Interviewer: The target is ribonuclease VapC from Thermus: MSLTALDTGFFVRLLQGDGRAVDRWRALVEGEGEGVVSGLSLVELLRLSLKGAIGRKDAELLLDAIPAVCRVVWLDWTVGERSARLSHGLALPLVDALVLATALEAGAEELWTTDAHLTAYEGRTRVVGL

The starting minibinder is: MSERWEEREAELKELLTPEQWEAYKKYTEEVAKKRGGKPIPPGMVAMFLPDITGGKVFSSYTEFLKFLREQQ

A model of the two together, with the target as the first chain:
């Protein structure tokens, strides 16, 4: 059973009907693999809604759906320490490094993202750029 | 939250045609069986079901709801 990490950008593309995002989401909904999402991505989605970048109903839909379908992982010091090292070593913005660290600590096989900084990562977790 | 889920499902039932609603209920019930009886969140799946969308792609859930209202 595969483990897929998903970030904020994945869910934005999902709302927009991106075919790859839709197919991956449907598989997770149907129990084909497990999804993992950093709690920080939920925070980011809410902030996007407060800024008007996505609609309030769209944000509410995602904030309800993500915990129902995926495992939400909140920051602890293990993830935090790893993210600091990744942020420094790879010159990543801290939030990007936190997302990557969450995926790595969970043992995710893949991380699906729209973030160009993350697509440069080369390691045990395969980064899938949308 | 169960309150938002109930409201969203009620909205979908109001907006979907009987045929679309049947397709939605059939799919969600089949998926719930695969999930050990756990329901899936209302709405998120409906906007991607071809039996409901006719193959159209929407830029948001809000745009999907507008589509449903206009078909009335």
């Amino acid at each position: 059973m595969s483990l897929t990490a998903l970030d904020t950008g994945f869910f934005v593309r999902l709302l927009q009907g991106d075919g790859r995002a839709v197919d991956r989401w449907r598989a997770l909904v149907e129990g084909e693999g497990e999804g993992v999402v950093s709690g920080l991505s939920l925070v980011e989605l809410l902030r996007l809604s407060l800024k008007g970048a996505i609609g309030r109903k769209d944000a509410e839909l995602l904030l309800d759906a993500i915990p129902a379908v995926c495992r939400v992982v909140w920051l602890d010091w293990t993830v935090g320490e790893r993210s600091a090292r990744l942020s420094h070593g790879l010159a990543l913005p801290l939030v990007d490094a936190l997302v990557l660290a969450t995926a790595l600590e969970a043992g995710a096989e893949e991380l699906w993202t729209t973030d160009a900084h993350l697509t440069a990562y080369e390691g045990r977790t395969r980064v899938v750029g949308l | 939250m169960s309150e938002r889920w109930e409201e969203r499902e009620a909205e979908l039932k109001e907006l979907l045609t009987p045929e679309q609603w049947e397709a939605y209920k059939k799919y969600t019930e089949e998926v719930a069986k695969k999930r050990g009886g756990k329901p899936i969140p209302p709405g998120m799946v409906a906007m991607f079901l071809p039996d409901i969308t006719g193959g159209k792609v929407f830029s948001s859930y809000t745009e999907f709801l507008k589509f449903l209202r206009e078909q009335q």

Designer: Every structure and binding outcome here is a computational prediction, not a measurement.

Interviewer: I only have budget for mutants that improve binding. Binder loop residue S60 makes a backbone hydrogen bond with target L15. Does S60P qualify?

Designer: It qualifies; predicted binding goes up, making this the incumbent. Proline gives up that bond but rests against target L15 and D58, and may stiffen the loop.

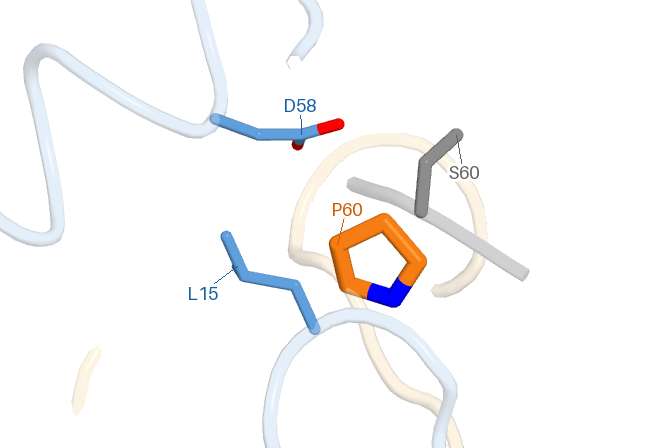
S60P beside target L15 and D58, with the old side chain gray, the new one orange and target residues blue. Dashes in these pictures mark polar contacts in a single prediction; the discussion ignores those that don't recur across predictions.

Interviewer: Binder W21, in helix 2, has no lasting target contact. Could W21F cost some grip?

Designer: No, the modelled grip stays about the same, so the incumbent stands. Phenylalanine doesn't engage the target either.

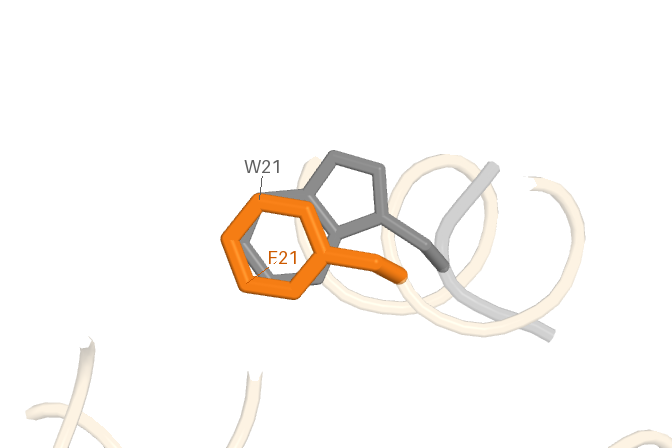
W21F, with no target residue near enough to draw.

Interviewer: In helix 2, binder R35 hydrogen-bonds to target A68's backbone and touches V69. In helix 3, M44 contacts target W25, V29, L61 and A65. Which way does binding move with R35H plus M44Y?

Designer: Downward, in the prediction. Histidine bonds to the backbone of target L28 and V29 instead, while tyrosine trades target V29 for L62. Either the shifted bonding or the added bulk could be responsible.

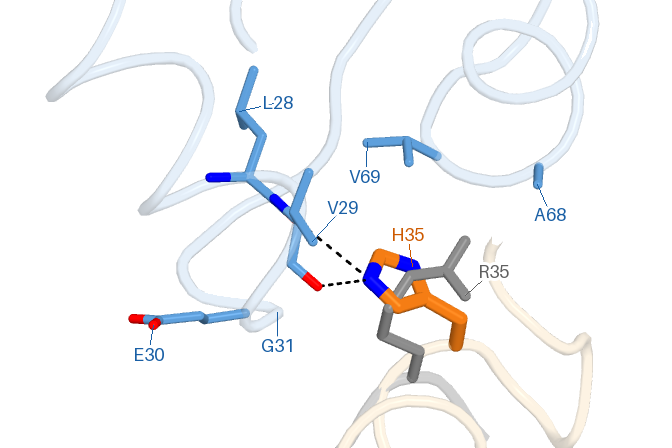
R35H with target L28, V29, E30, G31, A68 and V69.

Interviewer: Evaluate T28S and K34R in helix 2, I40V in a loop and T62S in helix 4. T28 has no steady contact, K34 grazes target E30, and I40 grazes target V29. T62 touches target K57 and hydrogen-bonds to D58.

Designer: The mutant is predicted to outperform the incumbent and replaces it. R34 bonds to target E30's backbone, V40 meets target V29 and V69, and S62 keeps the bonds to target D58. The added contacts may help, but no single mutation can take credit.

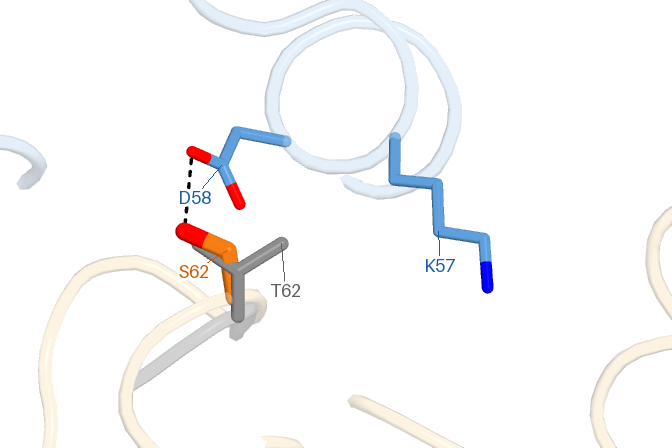
T62S with target K57 and D58.

Interviewer: Do R8E, W21F, K38R and P60S together do anything to binding? In helix 1, R8 salt-bridges target D64 and contacts E60 and L61. P60 touches target L15 and D58, while W21 and loop residue K38 lack steady partners.

Designer: Yes, they weaken predicted binding. E8 only brushes target L61, R38 grazes target E34 and A68, S60 bonds to target D58, and F21 stays unengaged. Putting a negative charge near acidic target residues plausibly hurts, as may losing the proline.

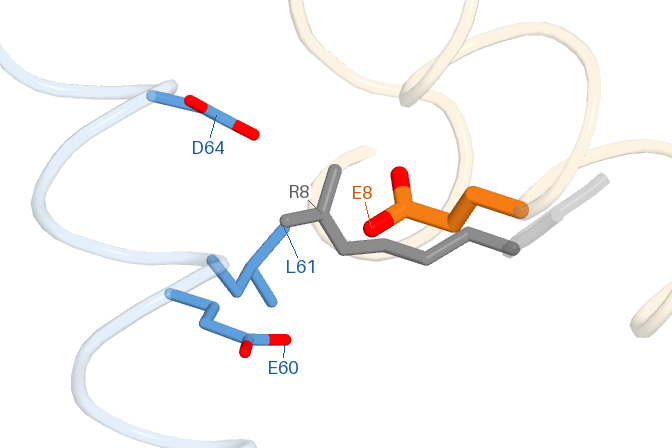
R8E with target E60, L61 and D64.

Interviewer: Does R4N with R35L, Y61R and R69K earn a place in my budget? R4, in helix 1, salt-bridges target D64 and touches E60, and R35 bonds to target A68. In helix 4, Y61 contacts target L61 and D58, and R69 lies near the like-charged target K57.

Designer: It doesn't; predicted binding falls sharply. No reliable bound arrangement emerges, so there are no new contacts to interpret. Disturbing several interface positions at once may be too much.

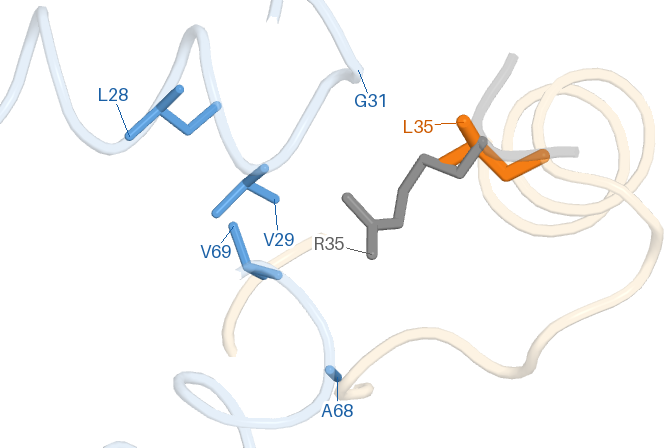
R35L laid onto the earlier design's pose, with target L28, V29, G31, A68 and V69.

Interviewer: Binder F48, in helix 3, lies against target W25, R26 and V29, while its loop neighbour L49 has no steady contact. Could F48W with L49S loosen the grip?

Designer: No, the modelled grip tightens, and this becomes the incumbent. W48 keeps target R26 and V29 and hydrogen-bonds to E30, which also gains a salt bridge from binder R34. S49 stays unengaged. Tryptophan's ring NH offers a donor that phenylalanine lacks, a plausible contribution, though the two mutations aren't separated.

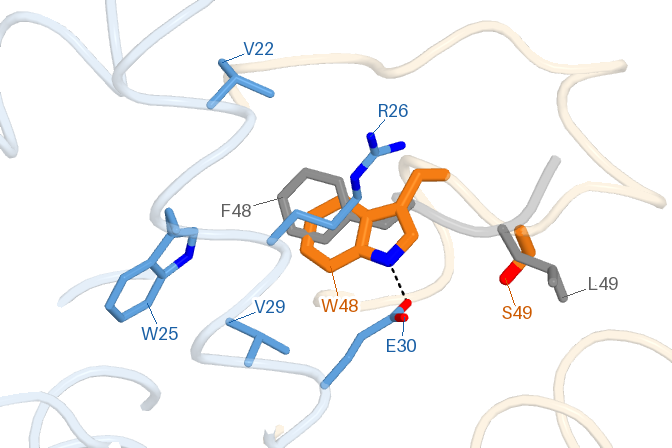
F48W and L49S with target V22, W25, R26, V29 and E30.

Interviewer: Where does binding go with R4I and Y61Q? R4 holds target E60 and D64, and Y61 holds target D58 and L61.

Designer: Steeply downward, by prediction. I4 touches target K57, E60 and L61, but binder positions 4 and 8 both lose their bridges to target D64. Q61 keeps target L61 without the backbone bond to D58. Those polar losses probably matter.

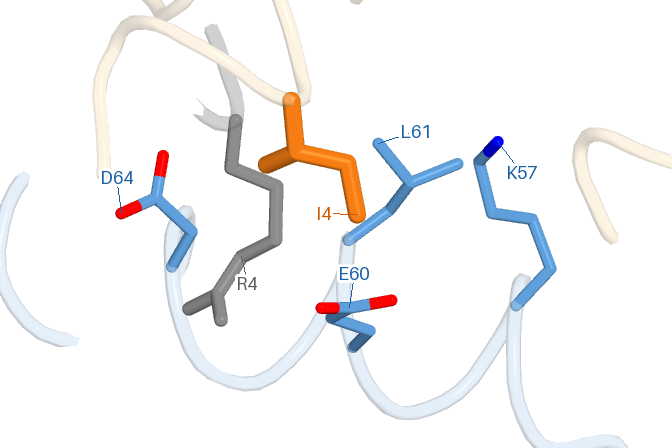
R4I with target K57, E60, L61 and D64.

Interviewer: Evaluate R34G with G43R. R34 bonds to target E30's backbone and side chain, and loop residue G43 skims target L61.

Designer: The pair is expected to underperform the incumbent. Glycine loses both bonds. R43 bridges to target E60 and leans on L61, but binder R8 switches from target D64 to E60, and binder E11 loses target K57. The new pairings apparently don't repay the old.

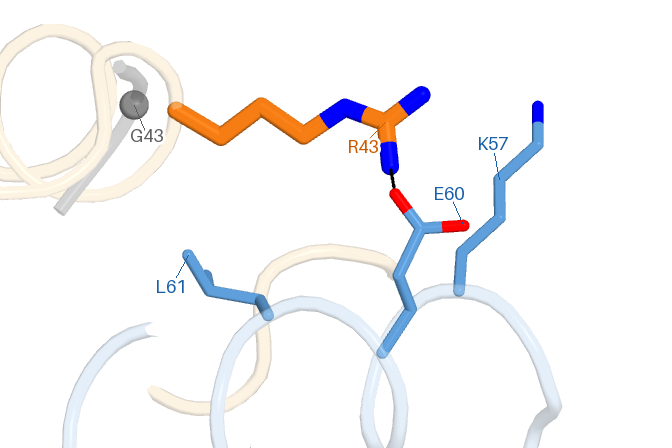
G43R with target K57, E60 and L61.

Interviewer: Do R8H, Y27F, V40L and M47Q change anything? R8 holds target L61 and D64, and Y27, in helix 2, hydrogen-bonds to target E30. V40 now grazes target V29 and V69, and M47, in helix 3, grazes target L61.

Designer: Not really; they're predicted to be neutral, so the incumbent stays. H8 hydrogen-bonds to target E60, L40 rests on target V29, and F27 and Q47 only brush their partners. Binder W5 gains a bond to target D64, so new polar contacts may offset the lost ones.

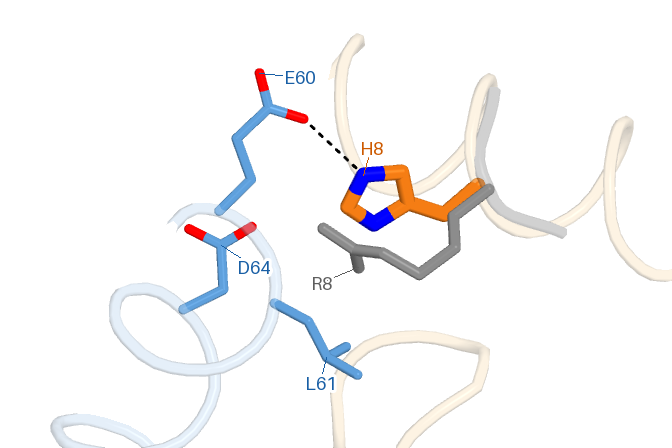
R8H with target E60, L61 and D64.

Interviewer: Binder M44 sits against target W25, V29 and L61. Is M44W worth my budget?

Designer: It isn't; computed binding drops greatly. Tryptophan contacts target W25, L61, L62 and A65 and bonds to L61's backbone, but it leaves V29, and binder W48 loses its bond to target E30. The rigid ring may disturb a fit that flexible methionine allows.

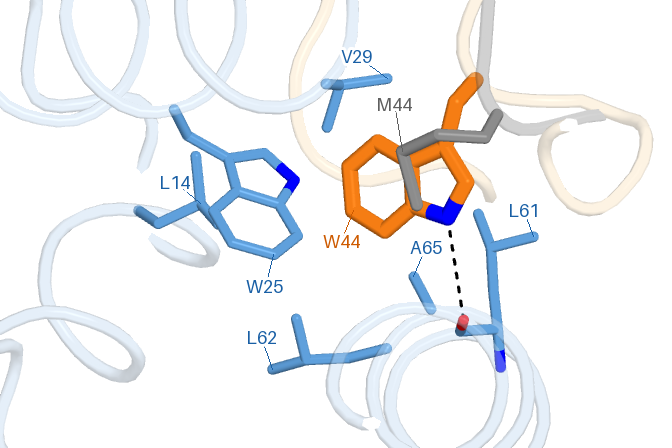
M44W with target L14, W25, V29, L61, L62 and A65.

Interviewer: Could W48F with the loop mutations I52V, V57P and P60F cost some grip? W48 bonds to target E30, I52 has no steady partner, V57 touches target V22, and P60 touches target L15 and D58.

Designer: Yes, the modelled grip loosens. F48 regains target W25, but both the tryptophan's bond and binder R34's bridge to target E30 vanish, a possible cause. P57 only skims target V22 and R26, F60 adds target Q16, and V52 stays unengaged.

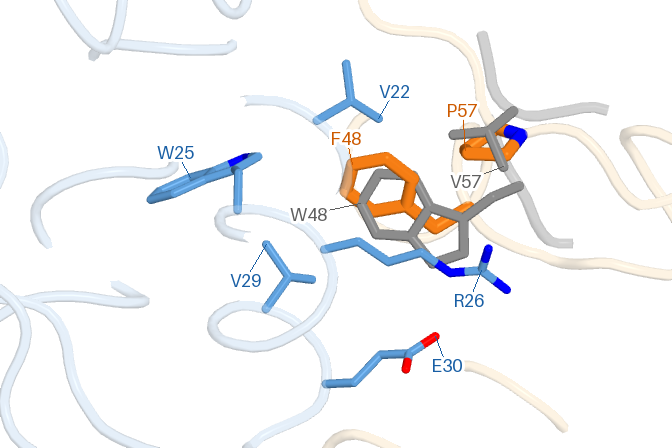
W48F and V57P with target V22, W25, R26, V29 and E30.

Interviewer: Which direction does V57I take binding, given that valine's contact with target V22?

Designer: Neither; predicted binding stays flat, and valine remains. Isoleucine leans on target R26 instead, seemingly an even trade.

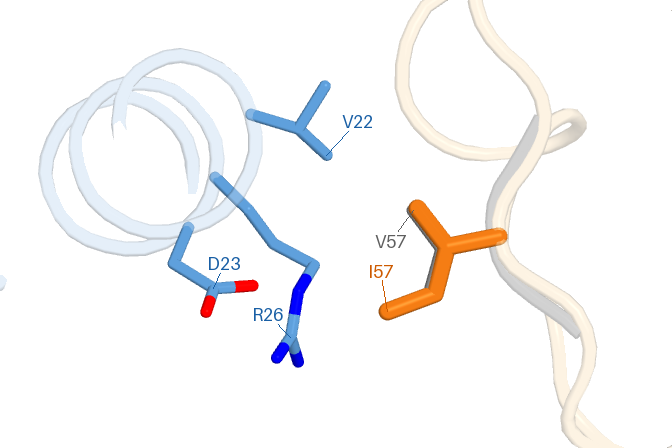
V57I with target V22, D23 and R26.

Interviewer: How does R35V compare with the incumbent, whose arginine bonds to target A68's backbone?

Designer: It's predicted to underperform by a wide margin. Valine merely brushes target V29, E30 and G31. Its side chain has neither arginine's reach nor a hydrogen-bond donor, which likely explains the drop.

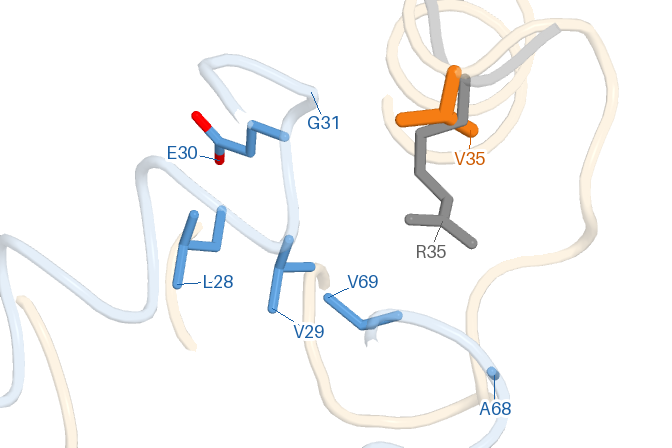
R35V with target L28, V29, E30, G31, A68 and V69.

Interviewer: Do W48F, D51E, P60S and S62T have any effect? W48 bonds to target E30, loop residue D51 lacks steady contacts, P60 touches target L15 and D58, and S62 bonds to target D58.

Designer: Yes, they weaken computed binding. F48 bonds through its backbone to target R26 but loses E30. S60 and T62 both bond to target D58, and E51 finds no partner. Losing tryptophan's bond or proline's packing seems the likeliest cause.

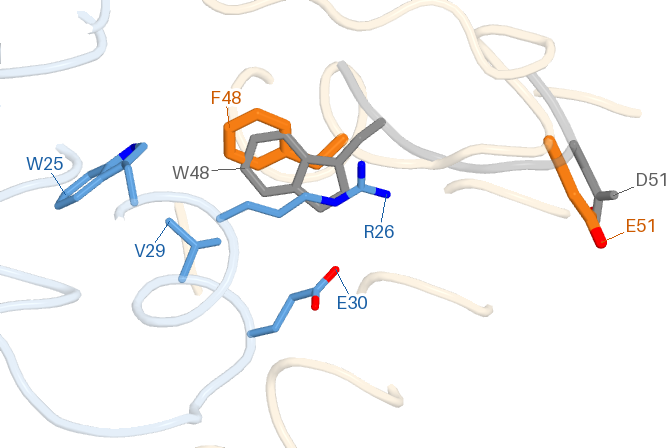
W48F and D51E with target W25, R26, V29 and E30.

Interviewer: Binder R8 touches target L61 and salt-bridges D64. Does R8L qualify for my budget?

Designer: It doesn't; predicted binding goes far down. Leucine hardly reaches target L61 and can't bond to the nearby acids. Since the mutant containing histidine holds level, a polar partner for target E60 or D64 may be what counts.

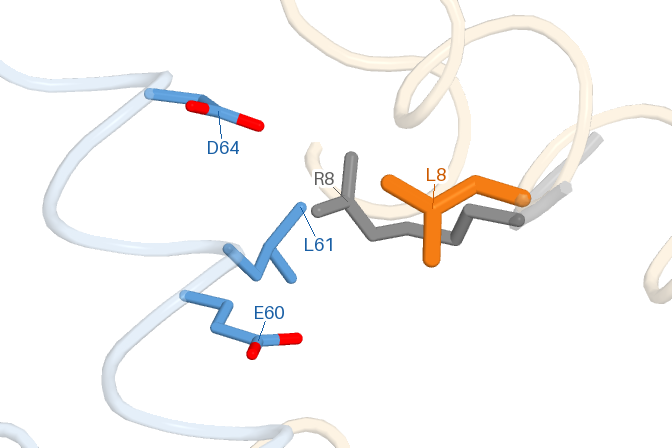
R8L with target E60, L61 and D64.

Interviewer: Could M44V with Y61Q cost grip? M44 touches target W25, V29 and L61, and Y61 contacts target D58 and L61.

Designer: Yes, the modelled grip loosens greatly. V44 keeps target V29 and L61 but misses W25, while Q61 keeps target L61 and again loses the bond to D58. Binder W5 also leaves target D64. Either mutation could be to blame.

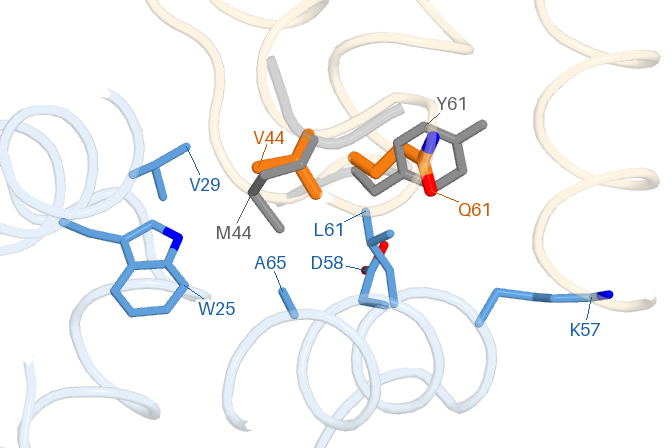
M44V and Y61Q with target W25, V29, K57, D58, L61 and A65.

Interviewer: Which design is best overall?

Designer: The incumbent carrying T28S, K34R, I40V, F48W, L49S, S60P and T62S, which has a confidently modelled interface and is predicted to bind far better than the start: MSERWEEREAELKELLTPEQWEAYKKYSEEVAKRRGGKPVPPGMVAMWSPDITGGKVFSPYSEFLKFLREQQ

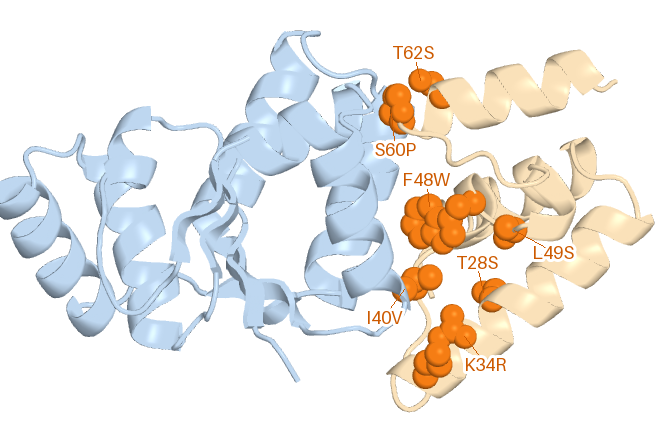
The final complex, with the target pale blue, the binder pale orange and side chains that differ from the start as orange spheres.

Interviewer: What does this target want from a binder?

Designer: The predictions favor a snug hydrophobic centre ringed by polar bonds. Flexible methionine at binder position 44 suits target W25, V29 and L61. Arginines at 4 and 8 pair with target D64, and a long donor, arginine, at 35 reaches target A68's backbone. Binder R34 and W48 engage target E30, though each arrives alongside other mutations. Proline at 60, tyrosine at 61 and a small hydroxyl side chain at 62 cover target L15, D58 and L61.

They tolerate conservative swaps at binder positions 21 and 57, but disfavor leucine at 8, valine at 35 and tryptophan at 44. Combined mutants also argue, less directly, against an acid at 8, other replacements at 44, and giving up binder R4, R34 or Y61.